# Reading a minibinder's interface with a lysine methyltransferase

The target, protein-lysine N-methyltransferase from Saccharolobus islandicus: MSYVPHVPYVPTPEKVVRRMLEIAKVSQDDIVYDLGCGDGRIIITAAKDFNVKKAVGVEINDERIREALANIEKNGVTGRASIVKGNFFEVDISEATVVTMFLLTNVNEMLKPKLEKELKPGTRVVSHEFEIRGWNPKEVIKVEDGNMNHTVYLYVIGEHK

The starting design, an 87-residue minibinder: QSKSGMVLEEIQDLLKILRSYKKKLKQKGKSVDDVDDLIKDFEKLKDRIKEFRKNHSPEDDESEELKQIIARVEQLANKMYEVSDRN

Predicted complex (target, then binder):
């Protein structure tokens, strides 16, 4: 109950980032939240390449936040991509129309009540590599990145049970 | 799920990430030595937590041995960050 797994920072490969946003059918009217955003690559890609008007990275580590902010500025998306410093179990994500994550299976399990409580029906949840146990994915795809296959799970709130 | 079961699953997930990263490094022609060392350490820790679980009930979540295993997981996870940051 009190044990929360330590989620290491290992970034999602850029090819996988694009596929996550594509499978979720991200468009300019979406609000994207990335839980544990690291260097910000998902929210930056959403803003820069998918033209979303709002992309928010939730991150607790100050070094990762500094890196993400620098990358946001470098890529010219300061007005559309932003960082909220905080614990993603606690930060309000209810405005999101797309949620992305690359966490651990147990962390995803612990997030289930929050996701079900805060997210509206039709909101897309995209997880890199690790499923949300007990949820039925709308799609599961394999993304080839050299010799590696990465799994991406797409869930849609209201269709996930 | 017991705390020790959650720790075992965490170690297994972290190993999955490391093995994927190792393949990426090999593809790029980069050294895999640091990643291999982490894999070895997590494999030992997996064996250690499995042995703990054979000898303890699921509700023994205040054991000193379990606390030591958890501390080691945190230490190794922090090393994963350092290895990833270099690349």
């Amino acid at each position: 109950m009190s044990y929360v797994p330590h989620v290491p920072y290992v970034p999602t490969p850029e090819k996988v980032v694009r596929r996550m946003l594509e499978i979720a059918k991200v468009s300019q009217d979406d609000i994207v939240y990335d839980l544990g955003c690291g260097d910000g690559r998902i929210i930056i890609t959403a803003a820069k390449d998918f033209n979303v008007k709002k992309a928010v990275g939730v991150e607790i580590n100050d070094e990762r936040i500094r890196e993400a902010l620098a990358n946001i500025e470098k890529n010219g998306v300061t007005g559309r991509a932003s960082i909220v410093k905080g614990n993603f179990f606690e930060v309000d994500i209810s405005e999101a129309t797309v949620v992305t994550m690359f966490l651990l299976t147990n962390v995803n399990e612990m997030l289930k009540p929050k996701l079900e409580k805060e997210l509206k029906p039709g909101t897309r949840v995209v997880s890199h590599e690790f499923e949300i146990r007990g949820w039925n994915p709308k799609e599961v795809i394999k993304v080839e990145d050299g010799n590696m296959n990465h799994t991406v799970y797409l869930y849609v709130i209201g269709e996930h049970k | 799920q017991s705390k020790s079961g959650m720790v075992l699953e965490e170690i297994q997930d972290l190993l999955k990430i490391l093995r994927s990263y190792k393949k990426k490094l090999k593809q790029k022609g980069k050294s895999v030595d640091d990643v291999d060392d982490l894999i070895k350490d997590f494999e030992k820790l997996k064996d250690r937590i499995k042995e703990f679980r054979k000898n303890h009930s699921p509700e023994d979540d205040e054991s000193e041995e379990l606390k030591q295993i958890i501390a080691r997981v945190e230490q190794l996870a922090n090393k994963m960050y350092e290895v990833s940051d270099r690349n």

The site consists mostly of target loops: the N-terminal stretch from Y3 to V10, the patch from F102 to N106, and E129 and F130, with M148 off to one side. The binder meets it with helices 1 and 3. Nothing here is measured in a lab: structures and outcomes both come from computational prediction.

Each step makes two mutations in the binder and is compared with the reference, the best design so far.

## Along helices 1 and 3

Is binding lost with E9→V and K23→G? No, the prediction is a gain. Valine still rests against target T105 and N106, giving up glutamate's hydrogen bond to N106 and salt bridge to R133. Glycine keeps only a trace of lysine's contact with target M148. These losses don't explain the improvement, and neither mutation can be credited alone. Both enter the reference.

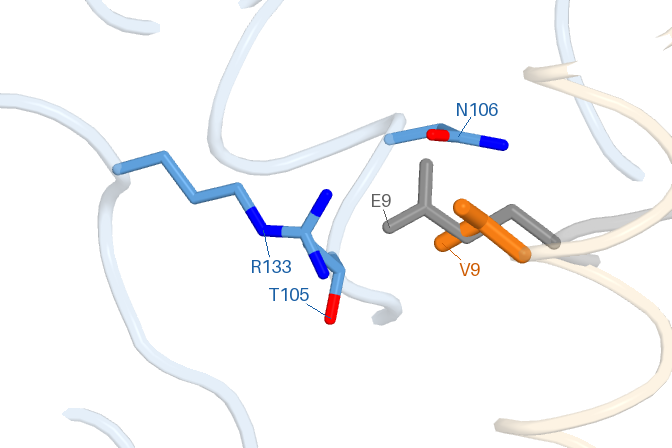
E9→V beside target T105, N106 and R133, with the old side chain gray, the new one orange and target residues blue. Only one of the repeated predictions is pictured each time, with dashes for its possible hydrogen bonds; the text follows the consensus of the predictions, so the two can differ.

Does binding survive Q68→E and N78→L intact? Yes, it is predicted to hold about level. Binder position 68 makes no lasting target contact with either side chain. Leucine at 78 drops the hydrogen bond to target H6, which suggests that bond is dispensable. The reference stays.

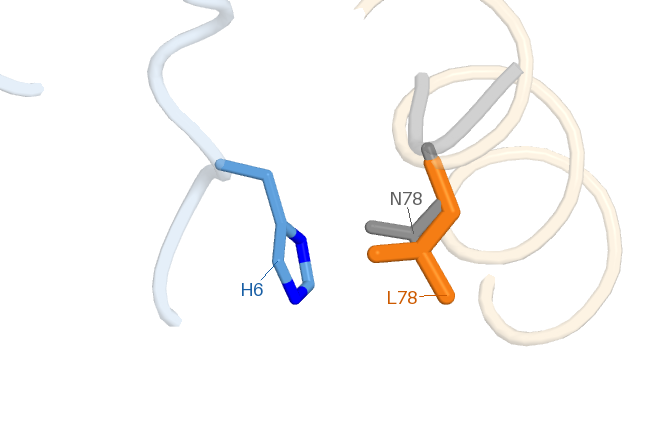
N78→L beside target H6.

True or false: V73→L and Y81→Q would favor binding. True, as modelled. The longer leucine just reaches target Y3 and H6, where valine has no steady contact. Glutamine keeps tyrosine's contact with target Y9 and adds a hydrogen bond to its backbone, a natural partner for an amide. Target H6 also trades binder N78 for new contacts with E10 and E74. Either mutation could be responsible, and both carry forward.

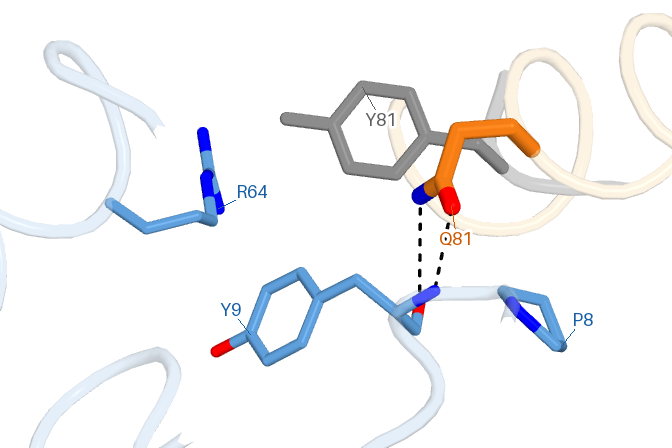
Y81→Q among target P8, Y9 and R64.

## The edge by target D145 and M148

Is binding lost with R19→F and G23→V? Yes, predicted binding declines slightly. Phenylalanine grazes target M148, which arginine does not steadily reach, and valine sits against it more fully than glycine. Extra hydrophobic contact here evidently isn't enough to help, though the cause of the dip is unclear. Neither is kept.

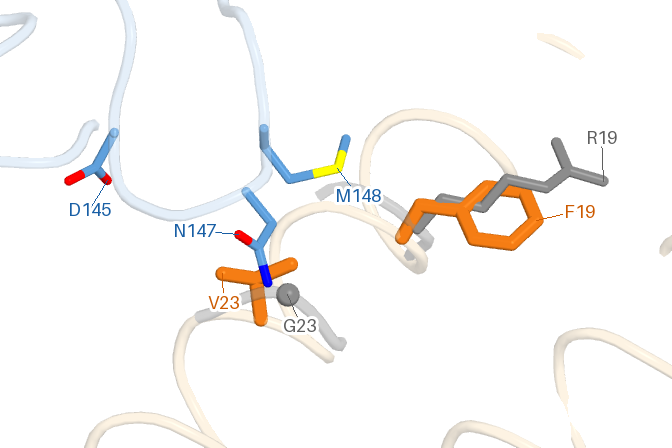
G23→V and R19→F near target D145, N147 and M148.

Does binding survive K24→E and D61→T intact? Yes, the prediction hardly moves. Reversing the charge at 24 replaces a salt bridge to target D145 with two neighboring acids, while binder loop position 61 stays off the target. That bridge may matter little, or a new one between binder D85 and target R64 may compensate. The reference is unchanged.

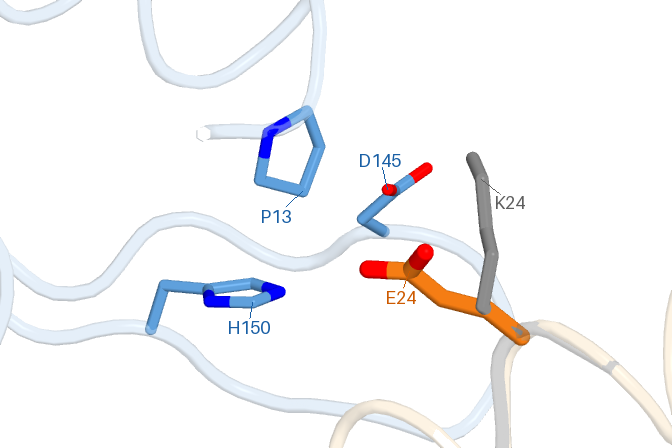
K24→E with target P13, D145 and H150.

## The target's N-terminal stretch and the neighboring hydrophobic patch

True or false: M6→Q and L73→Q would favor binding. False; they are predicted to disfavor it, and are dropped. Glutamine at 6 keeps the backbone hydrogen bond to target N106 but loses methionine's packing against Y3 and N106. Position 73 loses its light contacts, and binder V7 and E10 also lose contacts with target Y3. Polar replacements plausibly loosen the hydrophobic seat for that ring.

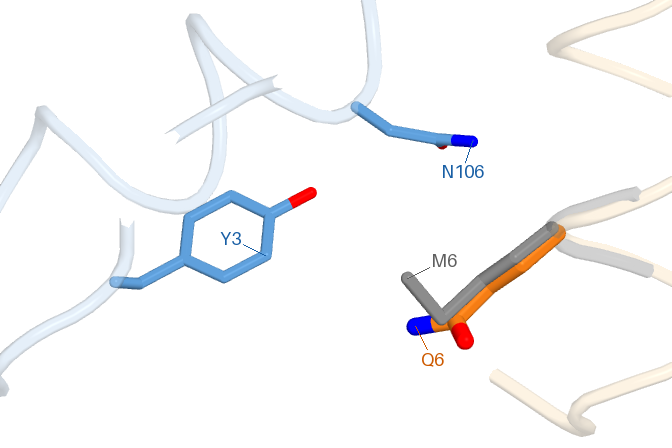
M6→Q beside target Y3 and N106.

Is binding lost with I17→M and Q81→W? Yes, modelled binding declines. Binder I17 nestles among target P8, V10, F102 and F130; methionine exchanges V10 for L104. Tryptophan at 81 gives up the hydrogen bond to the backbone of target Y9 and only skims the surface. Either loss could matter, and the reference stands.

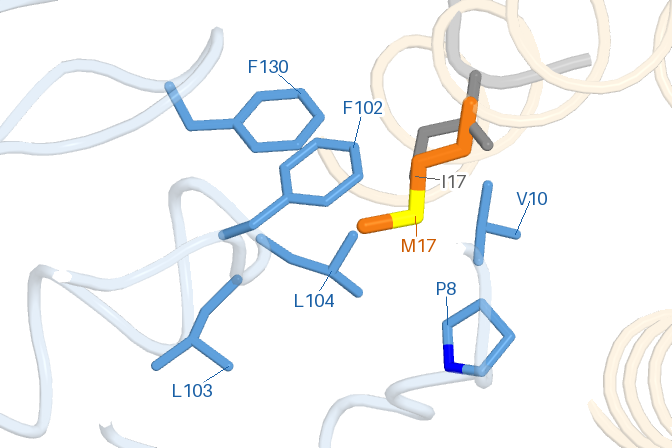
I17→M among target P8, V10, F102, L104 and F130.

Does binding survive A77→K and S84→V intact? Yes, it is computed to stay about the same. Lysine keeps alanine's contact with target H6, bonds to its backbone and reaches P8. Valine swaps serine's hydrogen bond to the target Y9 backbone for packing against V10. Meanwhile binder E10 loses its hydrogen bonds to target H6, so gains and losses may cancel. The pair is not adopted.

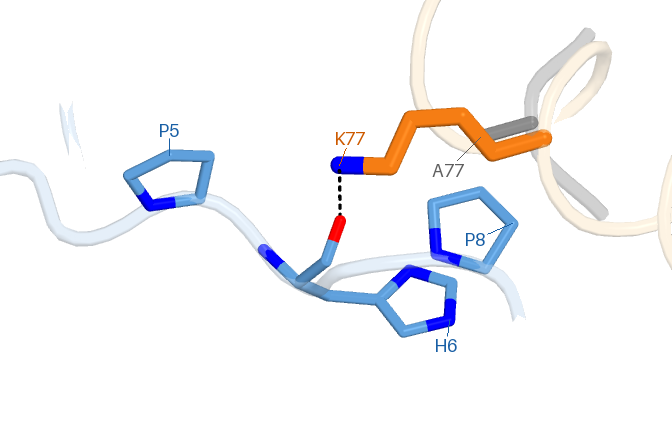
A77→K beside target P5, H6 and P8.

True or false: K3→Y and R19→W would favor binding. False; predicted binding is essentially unaffected. The new tyrosine keeps lysine's hydrogen bond to the backbone of target M1 and leans on M1 instead of target Y3. Tryptophan at 19, like arginine, finds no steady partner. The added rings seem to offer little, and both are left behind.

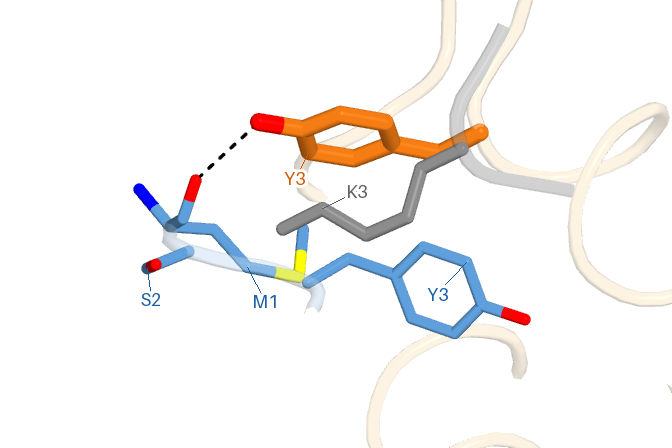
K3→Y near target M1, S2 and Y3.

Is binding lost with I17→Y and S20→Y? Yes, predicted binding falls sharply. Tyrosine at 17 keeps isoleucine's partners, adds target L104 and bonds to the F102 backbone. Tyrosine at 20 presses against target M148 and H150, which serine only brushes, and bonds to E129. The added contacts don't explain the fall; one possibility is that bulky rings keep the helix from seating well. Neither is kept.

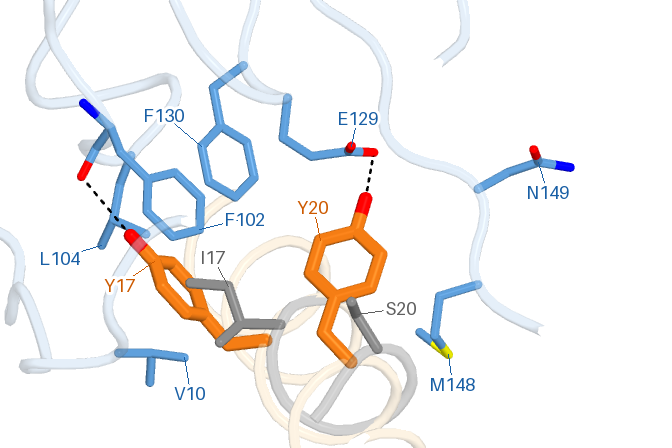
I17→Y and S20→Y with target V10, F102, L104, E129, F130 and M148.

Does binding survive V7→Y and I17→W intact? No, it weakens greatly in the prediction. Tyrosine at 7 retains valine's contact with target Y3 and adds a hydrogen bond to the V4 backbone. Tryptophan holds on to target P8 and V10 but loses F102 and F130, suggesting it is too large for isoleucine's place. The reference stays.

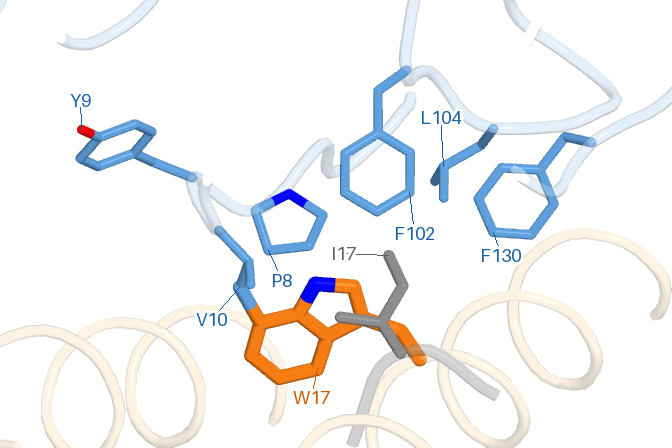
I17→W among target P8, V10, F102, L104 and F130.

True or false: V7→I and Q27→S would favor binding. False; binding is expected to be about the same. Isoleucine lies against target Y3 just as valine does, as suits a conservative swap. Binder Q27 only brushes target D145 and G146, and serine still brushes G146, so there appears to be little to lose. Neither carries forward.

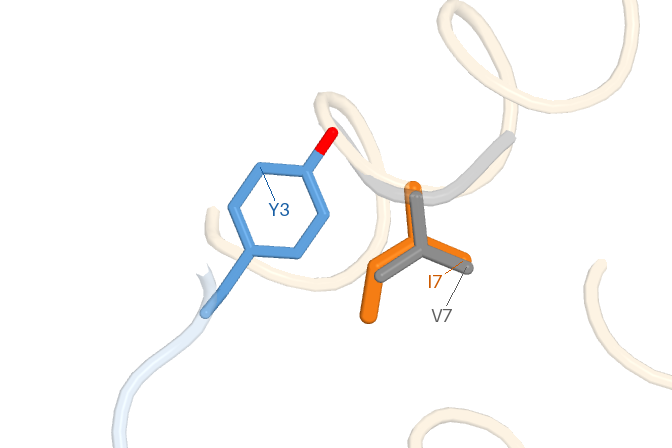
V7→I beside target Y3.

## Around target F102, T105 and N106

Is binding lost with K3→L and V9→E? No, it is predicted to be preserved. Leucine keeps lysine's contact with target Y3 without the hydrogen bond to M1. Glutamate, back at 9, touches target T105 and N106 as valine does and restores the R133 salt bridge, with no net benefit for the pair. This cautions against crediting the first step to valine alone. The reference is unchanged.

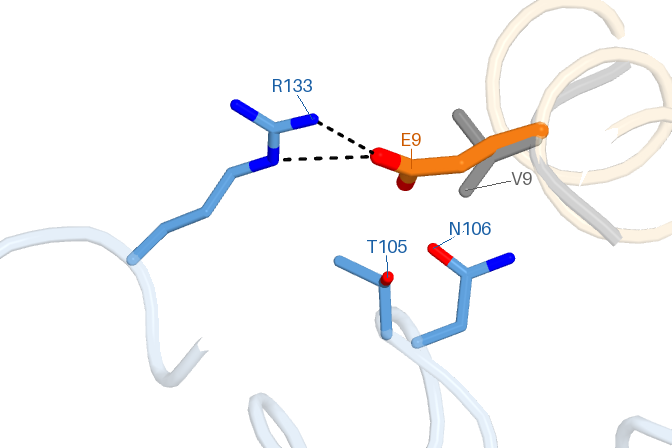
V9→E beside target T105, N106 and R133.

Does binding survive I17→F and L73→N intact? No, computed binding weakens sharply. Phenylalanine keeps all of isoleucine's partners and adds target L104. Asparagine loses leucine's slight touch on target Y3, and binder E10 comes away from target P5. The contacts alone hardly explain so large a drop, but every aromatic tried at 17 accompanies one, which points to a shape mismatch. Both are discarded.

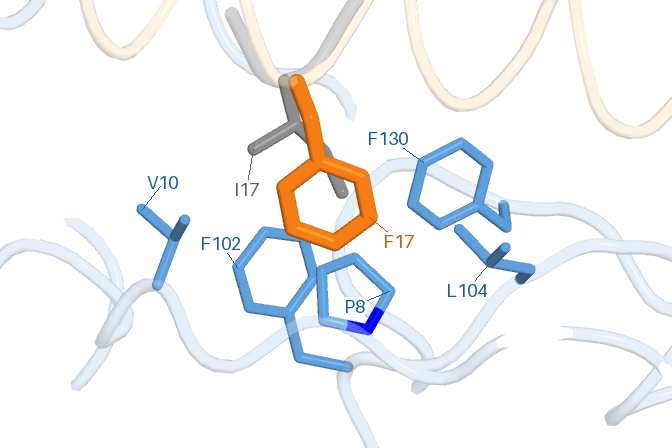
I17→F among target P8, V10, F102, L104 and F130.

True or false: V9→T and D13→I would favor binding. False; they are predicted to disfavor it strongly. In the reference, V9 rests on target T105 and N106, while D13 hydrogen-bonds to both the side chain and backbone of T105 and touches F130. The variant cannot be placed reliably, so its contacts are unknown. Isoleucine's side chain cannot make those bonds, making it the likelier culprit, though it is not tested alone. The reference stands.

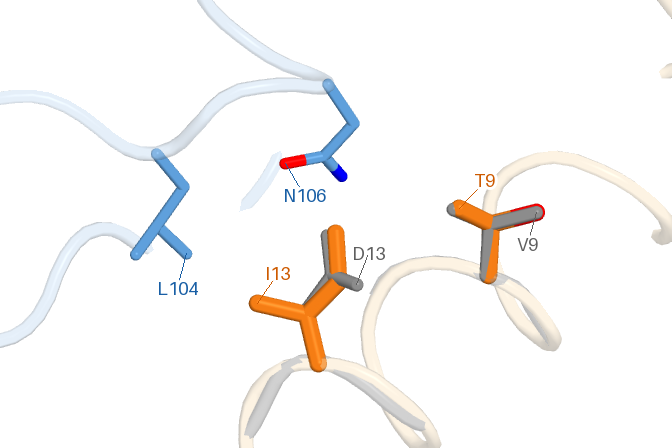
D13→I and V9→T near target L104 and N106, with the old binder laid onto the new pose.

Is binding lost with V9→D and Y21→F? No, modelled binding is preserved. Aspartate exchanges valine's packing against target T105 and N106 for a salt bridge to R133, perhaps an even trade. Either ring at binder position 21 only grazes target V10. Neither mutation is adopted.

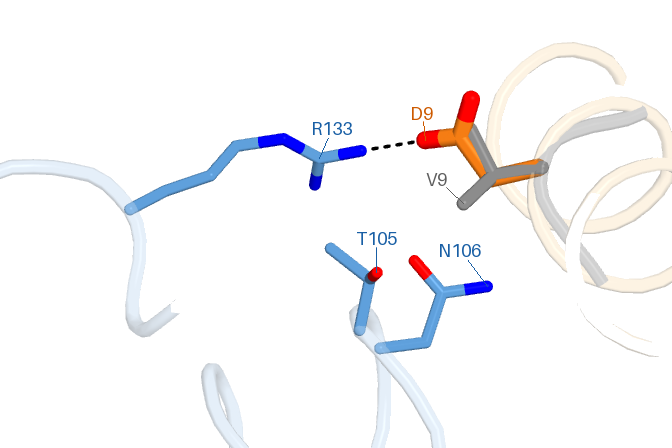
V9→D beside target T105, N106 and R133.

## Helix 3 against target H6 to V10, and the start of helix 1

Does binding survive D61→T and S84→V intact? Yes, and it is predicted to improve slightly. Position 61 remains away from the target. Valine at 84 again replaces a hydrogen bond to the target Y9 backbone with hydrophobic contact on V10. That is the more plausible source of the gain, although no variant isolates it. Both join the reference.

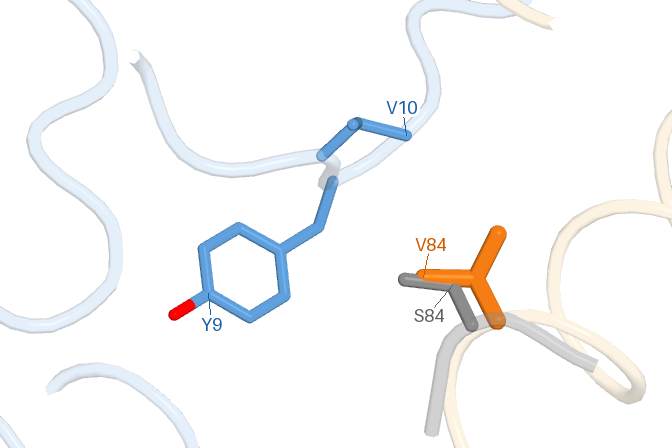
S84→V beside target Y9 and V10.

True or false: K3→L and A77→K would favor binding. False; the prediction is about level. Leucine takes over lysine's contact with target Y3, and lysine at 77 again adds target P8 and a bond to the H6 backbone. Binder M6 and V7 lose their packing against target Y3, which may offset those additions. The reference stays.

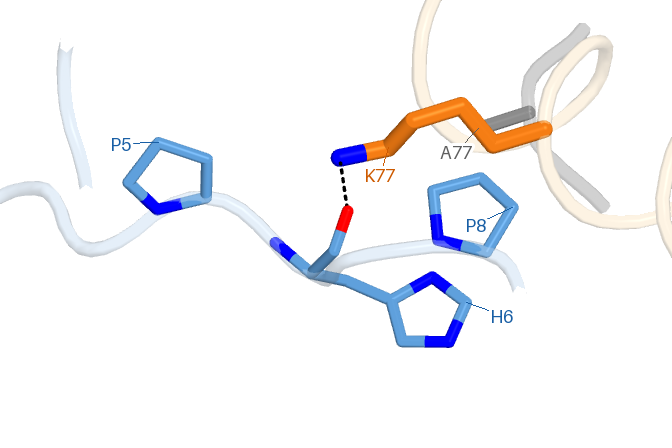
A77→K with target P5, H6 and P8.

Is binding lost with V9→E and A77→K? Yes, predicted binding declines. Glutamate gains the salt bridge to target R133 but loses valine's contact with N106. Lysine bonds to the target H6 backbone while binder E10 loses its own bond there, and binder I17 slips off target P8. Each mutation is tolerated in other pairings, so the cost may depend on the combination. Neither is kept.

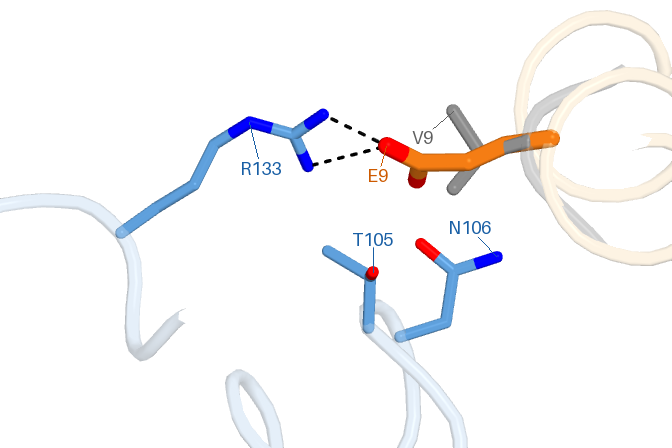
V9→E with target T105, N106 and R133.

## What this target wants from a binder

The best design carries E9→V, K23→G, D61→T, V73→L, Y81→Q and S84→V. It ranks far above the start in predicted binding, and its interface is modelled with confidence.

Its sequence: QSKSGMVLVEIQDLLKILRSYKGKLKQKGKSVDDVDDLIKDFEKLKDRIKEFRKNHSPEDTESEELKQIIARLEQLANKMQEVVDRN

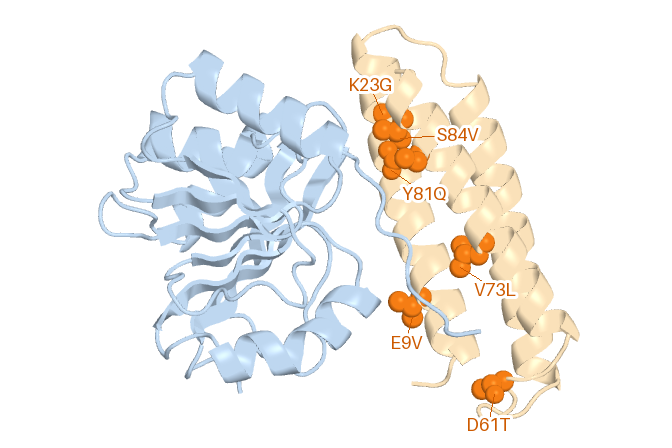
The whole final complex, with the target pale blue, the binder pale orange and side chains that differ from the start as orange spheres.

On helix 1, the predictions favor a compact, branched hydrophobic residue at 17, where isoleucine fits among target P8, V10, F102 and F130, with binder L14 alongside on target P8 and L104. They also favor keeping the acidic hydrogen-bonding partners: binder D13 for target T105, and binder E10 for target Y3 and the H6 backbone. Hydrophobic side chains at binder 6 and 7, joined by I70 from helix 3, seat target Y3.

Further along helix 3, the favored combination is leucine at 73, alanine at 77 against target H6, methionine at 80 against P8, glutamine at 81 for the Y9 backbone, and valine at 84 against V10. Since mutations come in pairs, these individual preferences remain inferences.

The predictions argue against aromatics at 17, removing the acid at 13, polar replacements at 6 and 73, and tryptophan at 81. Binder positions 3 and 9 are more forgiving, while extra bulk at 19 and 23 or an added salt bridge to target R133 brings no evident benefit. Fit at the center appears to matter more than adding contacts around the edge.